Client: My target is a bacterial DUF1800 domain-containing protein, and my starting design is a 94-residue minibinder.

Target: MVLSEHSLRERMTWFWHGHWATSYQKVDDALPMYLQNQTLRRNALGNFGQMSREMVNDAALIFWLDGQRNTVKAPNENLSRELMELFTLGVNRYSEEDVKETAKALTGYKIDKSSGKVIFYPRQHFSGAIKVLGTQSSFDASTLSDFLVARSDSALFITERIWYRFISSMNPLIDASLTSSFASRDIAALVKAIGRHSALDNPDNSMVKSPIDWFVSAARALSITPSKFSNPNNIRNYLDLLGQRPFFPPNVGGWPADQAWLSTSSAQYRIQFATKLVKEADLSPIASLAPNARIDGLADWLGVVEWSSRTKMALNGAIRDPARLALLALCSPEYVVSA

Starting design: MTKEELKQALKYLLMFLEVMADEPMNSKQRELFFQDLLYYLRRHATDEEEENLKQKVRAVIREFFENVKKDPENEDEHFKEAIRKIMEEIYKFL

Folding the sequences together gives this model.
Amino acid sequence: MVLSEHSLRERMTWFWHGHWATSYQKVDDALPMYLQNQTLRRNALGNFGQMSREMVNDAALIFWLDGQRNTVKAPNENLSRELMELFTLGVNRYSEEDVKETAKALTGYKIDKSSGKVIFYPRQHFSGAIKVLGTQSSFDASTLSDFLVARSDSALFITERIWYRFISSMNPLIDASLTSSFASRDIAALVKAIGRHSALDNPDNSMVKSPIDWFVSAARALSITPSKFSNPNNIRNYLDLLGQRPFFPPNVGGWPADQAWLSTSSAQYRIQFATKLVKEADLSPIASLAPNARIDGLADWLGVVEWSSRTKMALNGAIRDPARLALLALCSPEYVVSA
Amino acid sequence: MTKEELKQALKYLLMFLEVMADEPMNSKQRELFFQDLLYYLRRHATDEEEENLKQKVRAVIREFFENVKKDPENEDEHFKEAIRKIMEEIYKFL
Repeated sequence: MVLSEHSLRERMTWFWHGHWATSYQKVDDALPMYLQNQTLRRNALGNFGQMSREMVNDAALIFWLDGQRNTVKAPNENLSRELMELFTLGVNRYSEEDVKETAKALTGYKIDKSSGKVIFYPRQHFSGAIKVLGTQSSFDASTLSDFLVARSDSALFITERIWYRFISSMNPLIDASLTSSFASRDIAALVKAIGRHSALDNPDNSMVKSPIDWFVSAARALSITPSKFSNPNNIRNYLDLLGQRPFFPPNVGGWPADQAWLSTSSAQYRIQFATKLVKEADLSPIASLAPNARIDGLADWLGVVEWSSRTKMALNGAIRDPARLALLALCSPEYVVSA
Repeated sequence: MTKEELKQALKYLLMFLEVMADEPMNSKQRELFFQDLLYYLRRHATDEEEENLKQKVRAVIREFFENVKKDPENEDEHFKEAIRKIMEEIYKFL
């Protein structure tokens, strides 16, 4: 299937909102949130370096991460830490000294409330040399962002983030063709390369829920009653049953030799967890319906807009078995796709 | 997400964490798991108390990587301990 550029741009805009996540509740101002959305939409299939440079100068992001409170005399490390850990490099790619040094590069940026934009005050900016990841230079927000994005570990981090949202596997298969496609930080080229990858089992190249998102959303959709809030042993006992058949069970001697588990791992973990979740669920919302009404009822219950013809076929085969019906639905492409 | 909705989601997250503690994973898989956990908390934690939970989880993750650097032969045990500490911080928040 070939996606329209408009459809792909909308999906990537949603991805980047999740990547650069900014709380509307804390910002509580429509103008900077609107401007941020325009920045992400404009750059959604463009150059990641350009996106990152615009985002470190984005008023909503700076406000959310207390960047306007970061001064030479009273450093605030929130934005510098998030920039390295969540936006450009990932966990375990920087030291606490790097955080302190990069915070200096992010001083002097204030928010103009009337325009919703950022104003740079050079006299409030630390202009001396700092040492970041072994490089000594003077930086501002833009040149710091460029420096971080130019690193090879940044390119790999972003490639893995996007791969994870298409494949939803804890075992990324990142090869030279994927890393080459992102050498210039071209987002569209990377997404196209991932969409052609043999590990992709998603027929329309839709973005998928992460393992945590899928598990939590499935448990909520099934209305599973958590153990009593004050009794963690009930939760532990349930998880012990799950743990006897681990999410990616090792074979004797390690993982399967053919490595097919990389793609199969995504489907397999969902099947295993869905089976256990369905056993704990109250299926009466579906079981109380006549069999011929269950497929539509299941869509309403799980918040699925519409089943494809292929999925309806599979669900029809299970309409007399509410547990199997729910399991197939939770594992379906329509439920797995990220909203 | 409201605070009550987040607390309910966190109860489900505890179920997931307990399974992941014993999951046989290599170092890269554990790194990606922790990255996904931090994104989940960042996306859903919006007030000061919720931000404090994220900061405590981040500190546990940093300690894990430091411990593995000093004692790589026991990474599995360091990971189980990190998950236990993260679950404790979630329990305190609930």

How does it sit?

Consultant: Every structure and outcome here is computed, not measured. The binder's first helix lays Y12, M15 and F16 across a hydrophobic target patch including I212, F215 and V216. Its second brings D36, Y39, Y40 and R43 near target R161 and S210 to D213. Its third faces target E82, E85 and E96 with basic side chains. This is our initial reference, the design to beat.

Client: What does M20Q+R62I+F65M do?

Consultant: The modelled interaction gets weaker. Binder I62 cannot make arginine's salt bridge to target E96, while M65 still rests against target V91 and N92, and position 20 remains peripheral. The lost bridge may matter, but no substitution is isolated.

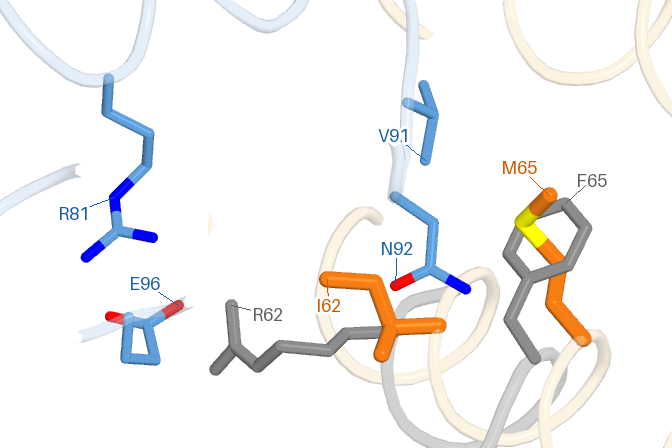
R62I+F65M near target V91, N92 and E96, with old side chains gray, new ones orange and target residues blue. Here and below, any dashes link polar atoms that lie close in one sampled model; the discussion ignores those that don't recur across predictions.

Client: And L13D?

Consultant: It weakens the modelled interaction. Binder L13 lies against target I212, whereas aspartate ends up by target F247 and S265 as the binder moves. That hydrophobic patch probably resists burying a charge.

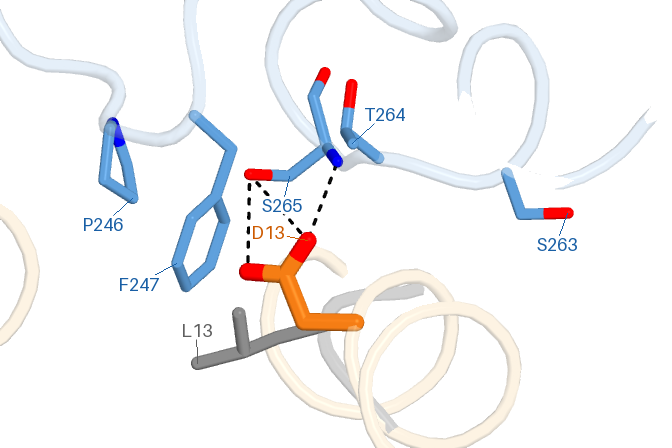
L13D near target F247 and S265, with the old binder overlaid on the new pose.

Client: What about R58L, in the third helix?

Consultant: The modelled interaction is weaker. Leucine still touches target R81 and E85 but gives up the salt bridges to target E82 and E85, suggesting these acids prefer a polar partner.

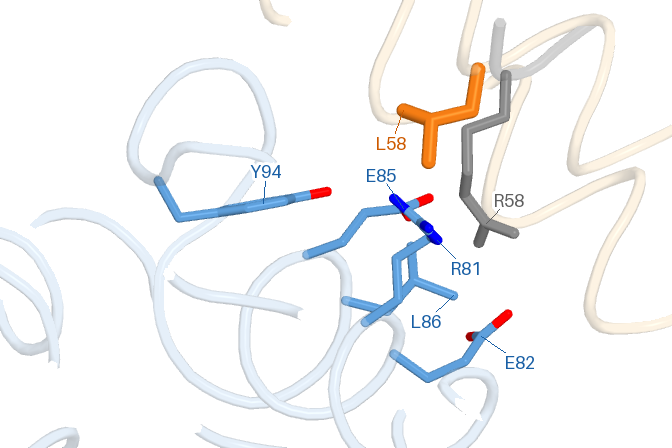
R58L beside target R81, E82 and E85.

Client: And R58Q?

Consultant: The modelled interaction holds about level, and the reference stays. Glutamine also loses the bridges, but it hydrogen-bonds to target E82 and removes a like charge beside target R81. Polarity seems sufficient here.

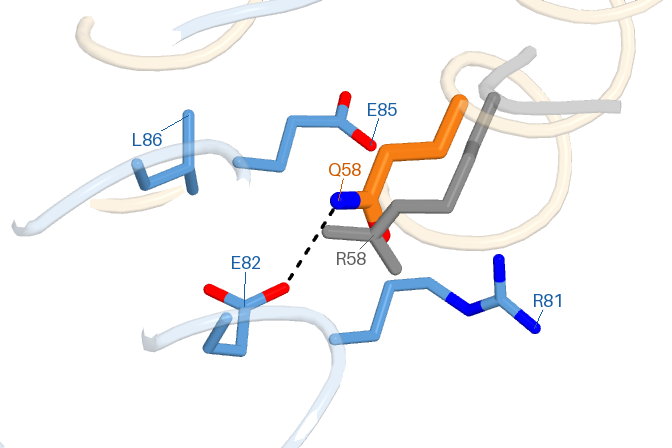
R58Q beside target R81, E82 and E85.

Client: How does Q8K+A9M+Y39H fare?

Consultant: The modelled interaction gets stronger, making this design the reference. Binder M9 settles against target V216, which alanine only grazed, and K8 stays marginal. H39 keeps tyrosine's hydrogen bond to the target's L86 backbone but drops those to target H19 and R161. Extra hydrophobic contact could explain the gain, though the substitutions share the credit.

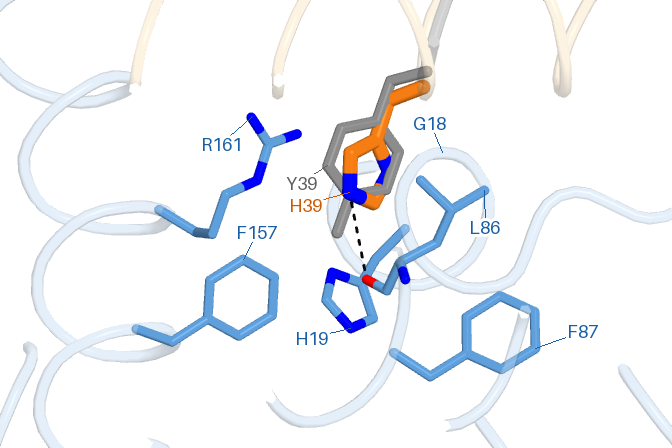
Y39H among target H19, L86 and R161.

Client: What happens with V19F?

Consultant: The modelled interaction strengthens, so F19 joins the reference. Valine already touches target F273 and K276, and the ring also reaches target F215, probably filling this aromatic patch better.

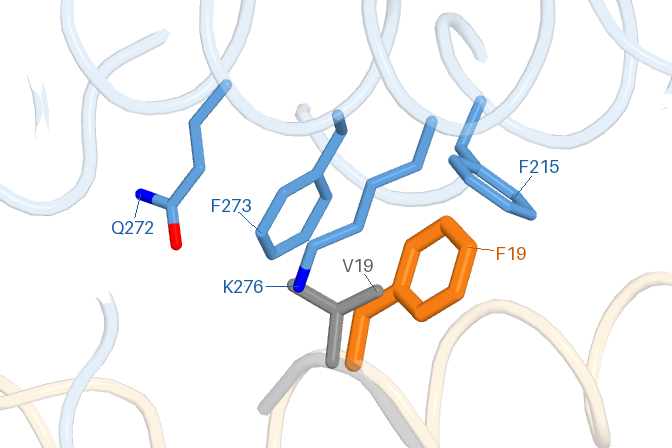
V19F beside target F215, F273 and K276.

Client: And Q29E?

Consultant: This gives a stronger modelled interaction and becomes the reference. The side chain trades contact with target P172 for neighbouring N171, and binder K11 gains a hydrogen bond to target S230. Glutamate forms no salt bridge, so the contacts offer no clear explanation.

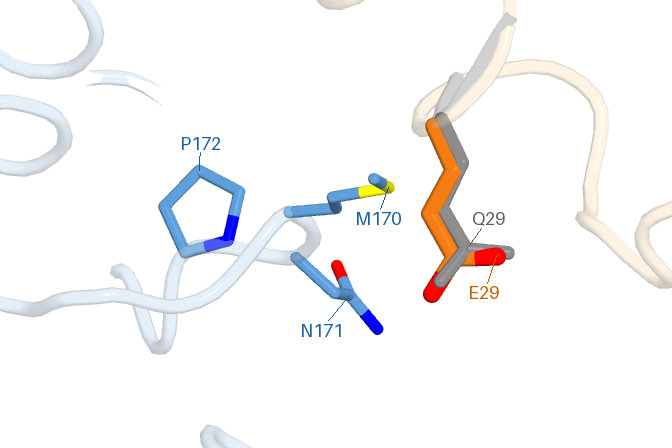
Q29E beside target N171 and P172.

Client: What about A21L+K28H+R58K?

Consultant: The modelled interaction gets far weaker, with no reliable placement of the binder. In the reference, binder A21 skims target L242 and F247, K28 pairs with target E160, and R58 with target E82 and E85. Crowding at 21 or disrupted charge pairs could be responsible.

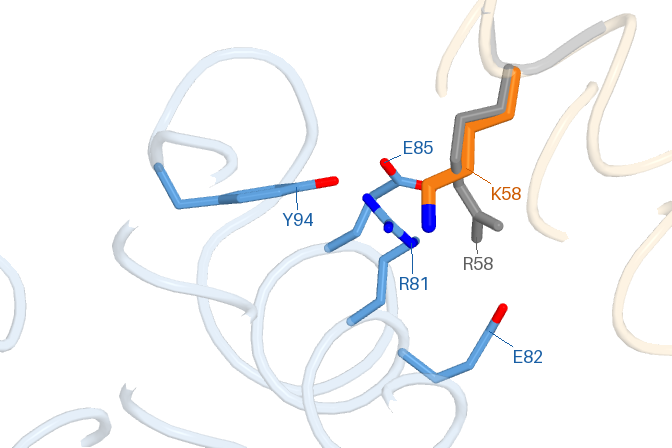
R58K near target E82 and E85, with the variant overlaid on the earlier pose.

Client: What does Y40Q do?

Consultant: It makes the modelled interaction much weaker. Tyrosine covers target I212 and D213, while glutamine finds no lasting partner and the binder repositions. The ring likely helps anchor the second helix.

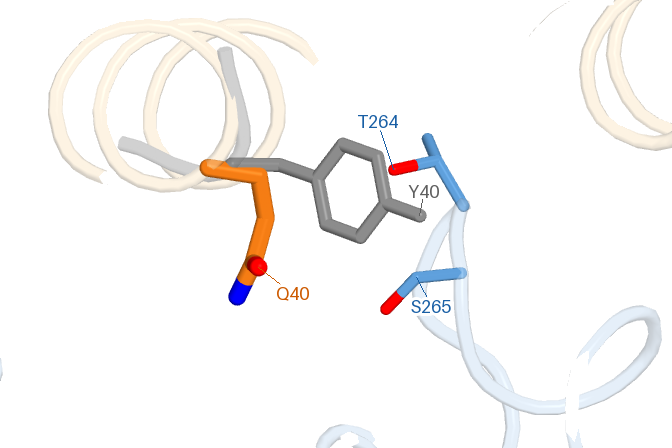
Y40Q near target T264 and S265, with the old binder overlaid on the new pose.

Client: And E29D?

Consultant: The modelled interaction weakens sharply, leaving the binder's position uncertain. Glutamate reaches target N171, and aspartate has the same charge but is one carbon shorter. Since glutamine also supports binding in the models, length or helix preference may matter more than charge.

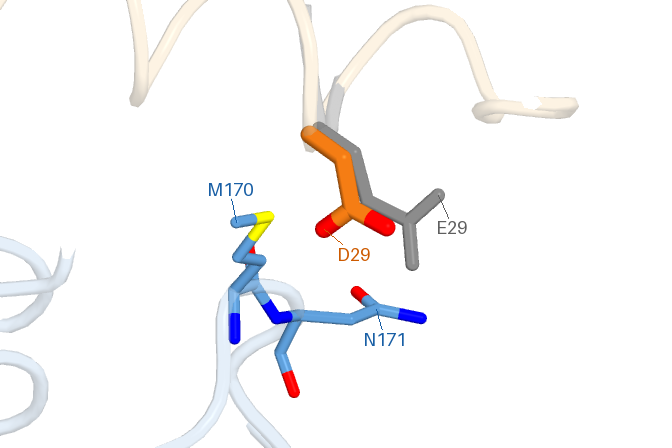
E29D near target M170 and N171, with the variant overlaid on the earlier pose.

Client: How about D36E+H39Y+R84K?

Consultant: The modelled interaction is essentially unchanged, so the reference stands. Binder E36 keeps the salt bridge to target R161 but loses the hydrogen bond to target S210. Y39 regains its bonds to target H19 and R161, and K84 keeps target L239 while releasing L242. Gains and losses may cancel.

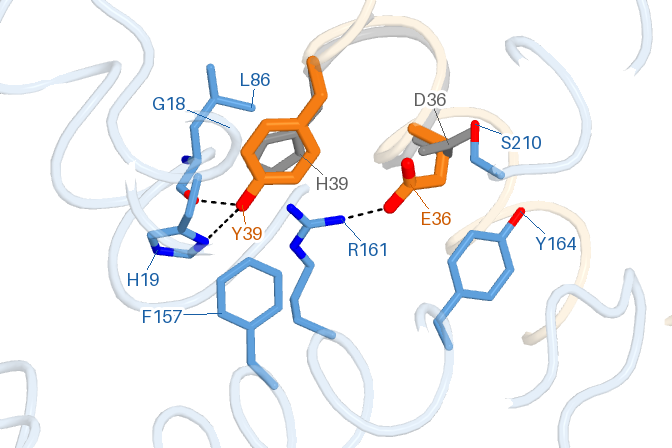
D36E+H39Y among target H19, R161 and S210.

Client: And F16K+F19N+D36E?

Consultant: A far weaker modelled interaction results. Both binder rings leave target F215 and F273, and the binder is displaced, with K16 just brushing target F248 and N19 unengaged. E36 still pairs with target R161 and was tolerated in the previous design, so the lost rings are the likelier cause.

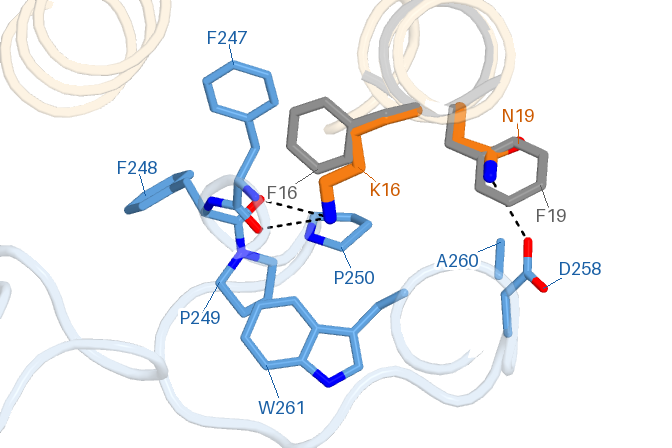
F16K+F19N near target F247 and F248, with the old binder overlaid on the new pose.

Client: What comes of H39D+E81Y+Y91W?

Consultant: The modelled interaction gets much weaker, and no dependable arrangement emerges. The binder loses its ring against target L86 and R161, and tryptophan adds bulk where tyrosine meets target P232 and I235. Binder E81 has no regular partner to lose. The blame cannot be apportioned.

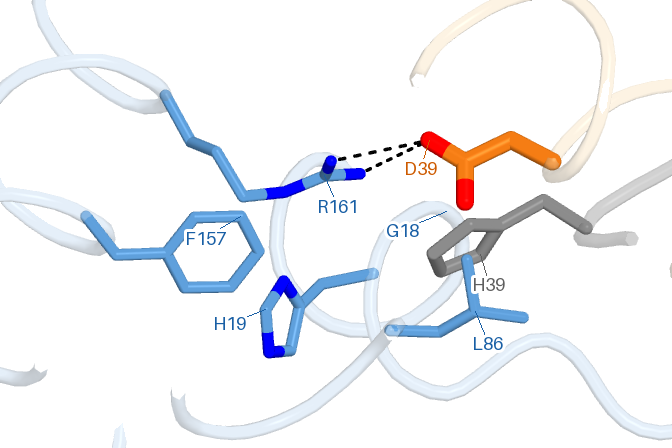
H39D among target H19, L86 and R161.

Client: And Y91M?

Consultant: The modelled interaction stays about the same, as does the reference. Methionine gives up tyrosine's hydrogen bond to the target's P232 backbone but touches target F229 and I235, so hydrophobic contact appears enough.

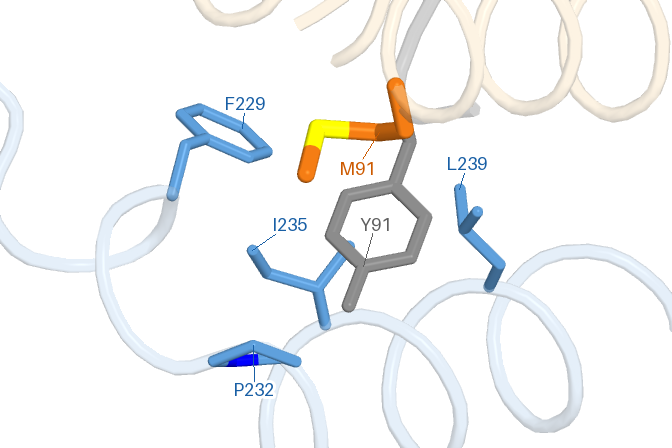
Y91M beside target F229, P232 and I235.

Client: What about A21E+E29Q+R42L?

Consultant: The modelled interaction is far weaker, and the binder sits differently. Binder L42 still meets target W64 and L86 but loses the salt bridge to target E82. E21 finds no partner, and Q29 moves to target M170. Reverting position 29 undoes an earlier gain, though any of these could contribute.

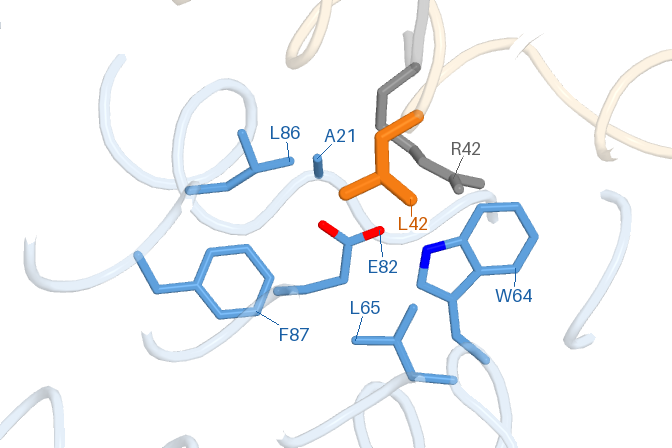
R42L near target W64, E82 and L86, with the old binder overlaid on the new pose.

Client: Which design comes out best?

Consultant: The one carrying Q8K+A9M+V19F+Q29E+Y39H. Its modelled interaction is far stronger than the starting design's, and its interface is confidently predicted.

Final design: MTKEELKKMLKYLLMFLEFMADEPMNSKERELFFQDLLHYLRRHATDEEEENLKQKVRAVIREFFENVKKDPENEDEHFKEAIRKIMEEIYKFL

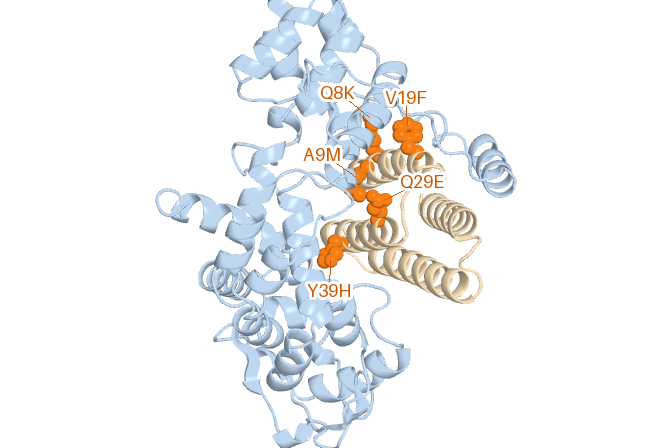
The final complex, with the target pale blue, the binder pale orange and side chains differing from the start as orange spheres.

Client: So what does this target want from a binder?

Consultant: The predictions favor a hydrophobic first helix, with binder L13 retained and rings at 16 and 19 against target F215 and F273. On the second helix they favor tyrosine at 40 over target I212, glutamate at 29, an acid at 36 facing target R161, and histidine or tyrosine at 39. Binder 58 suits arginine or glutamine near target E82, and 91 accepts tyrosine or methionine.

They disfavor aspartate at 13 or 29, glutamine at 40 and leucine at 58. Less certainly, since the evidence comes from combined substitutions, they argue for keeping 21 small, preserving the salt bridges from 28, 42 and 62, and avoiding polar replacements at 16 and 19.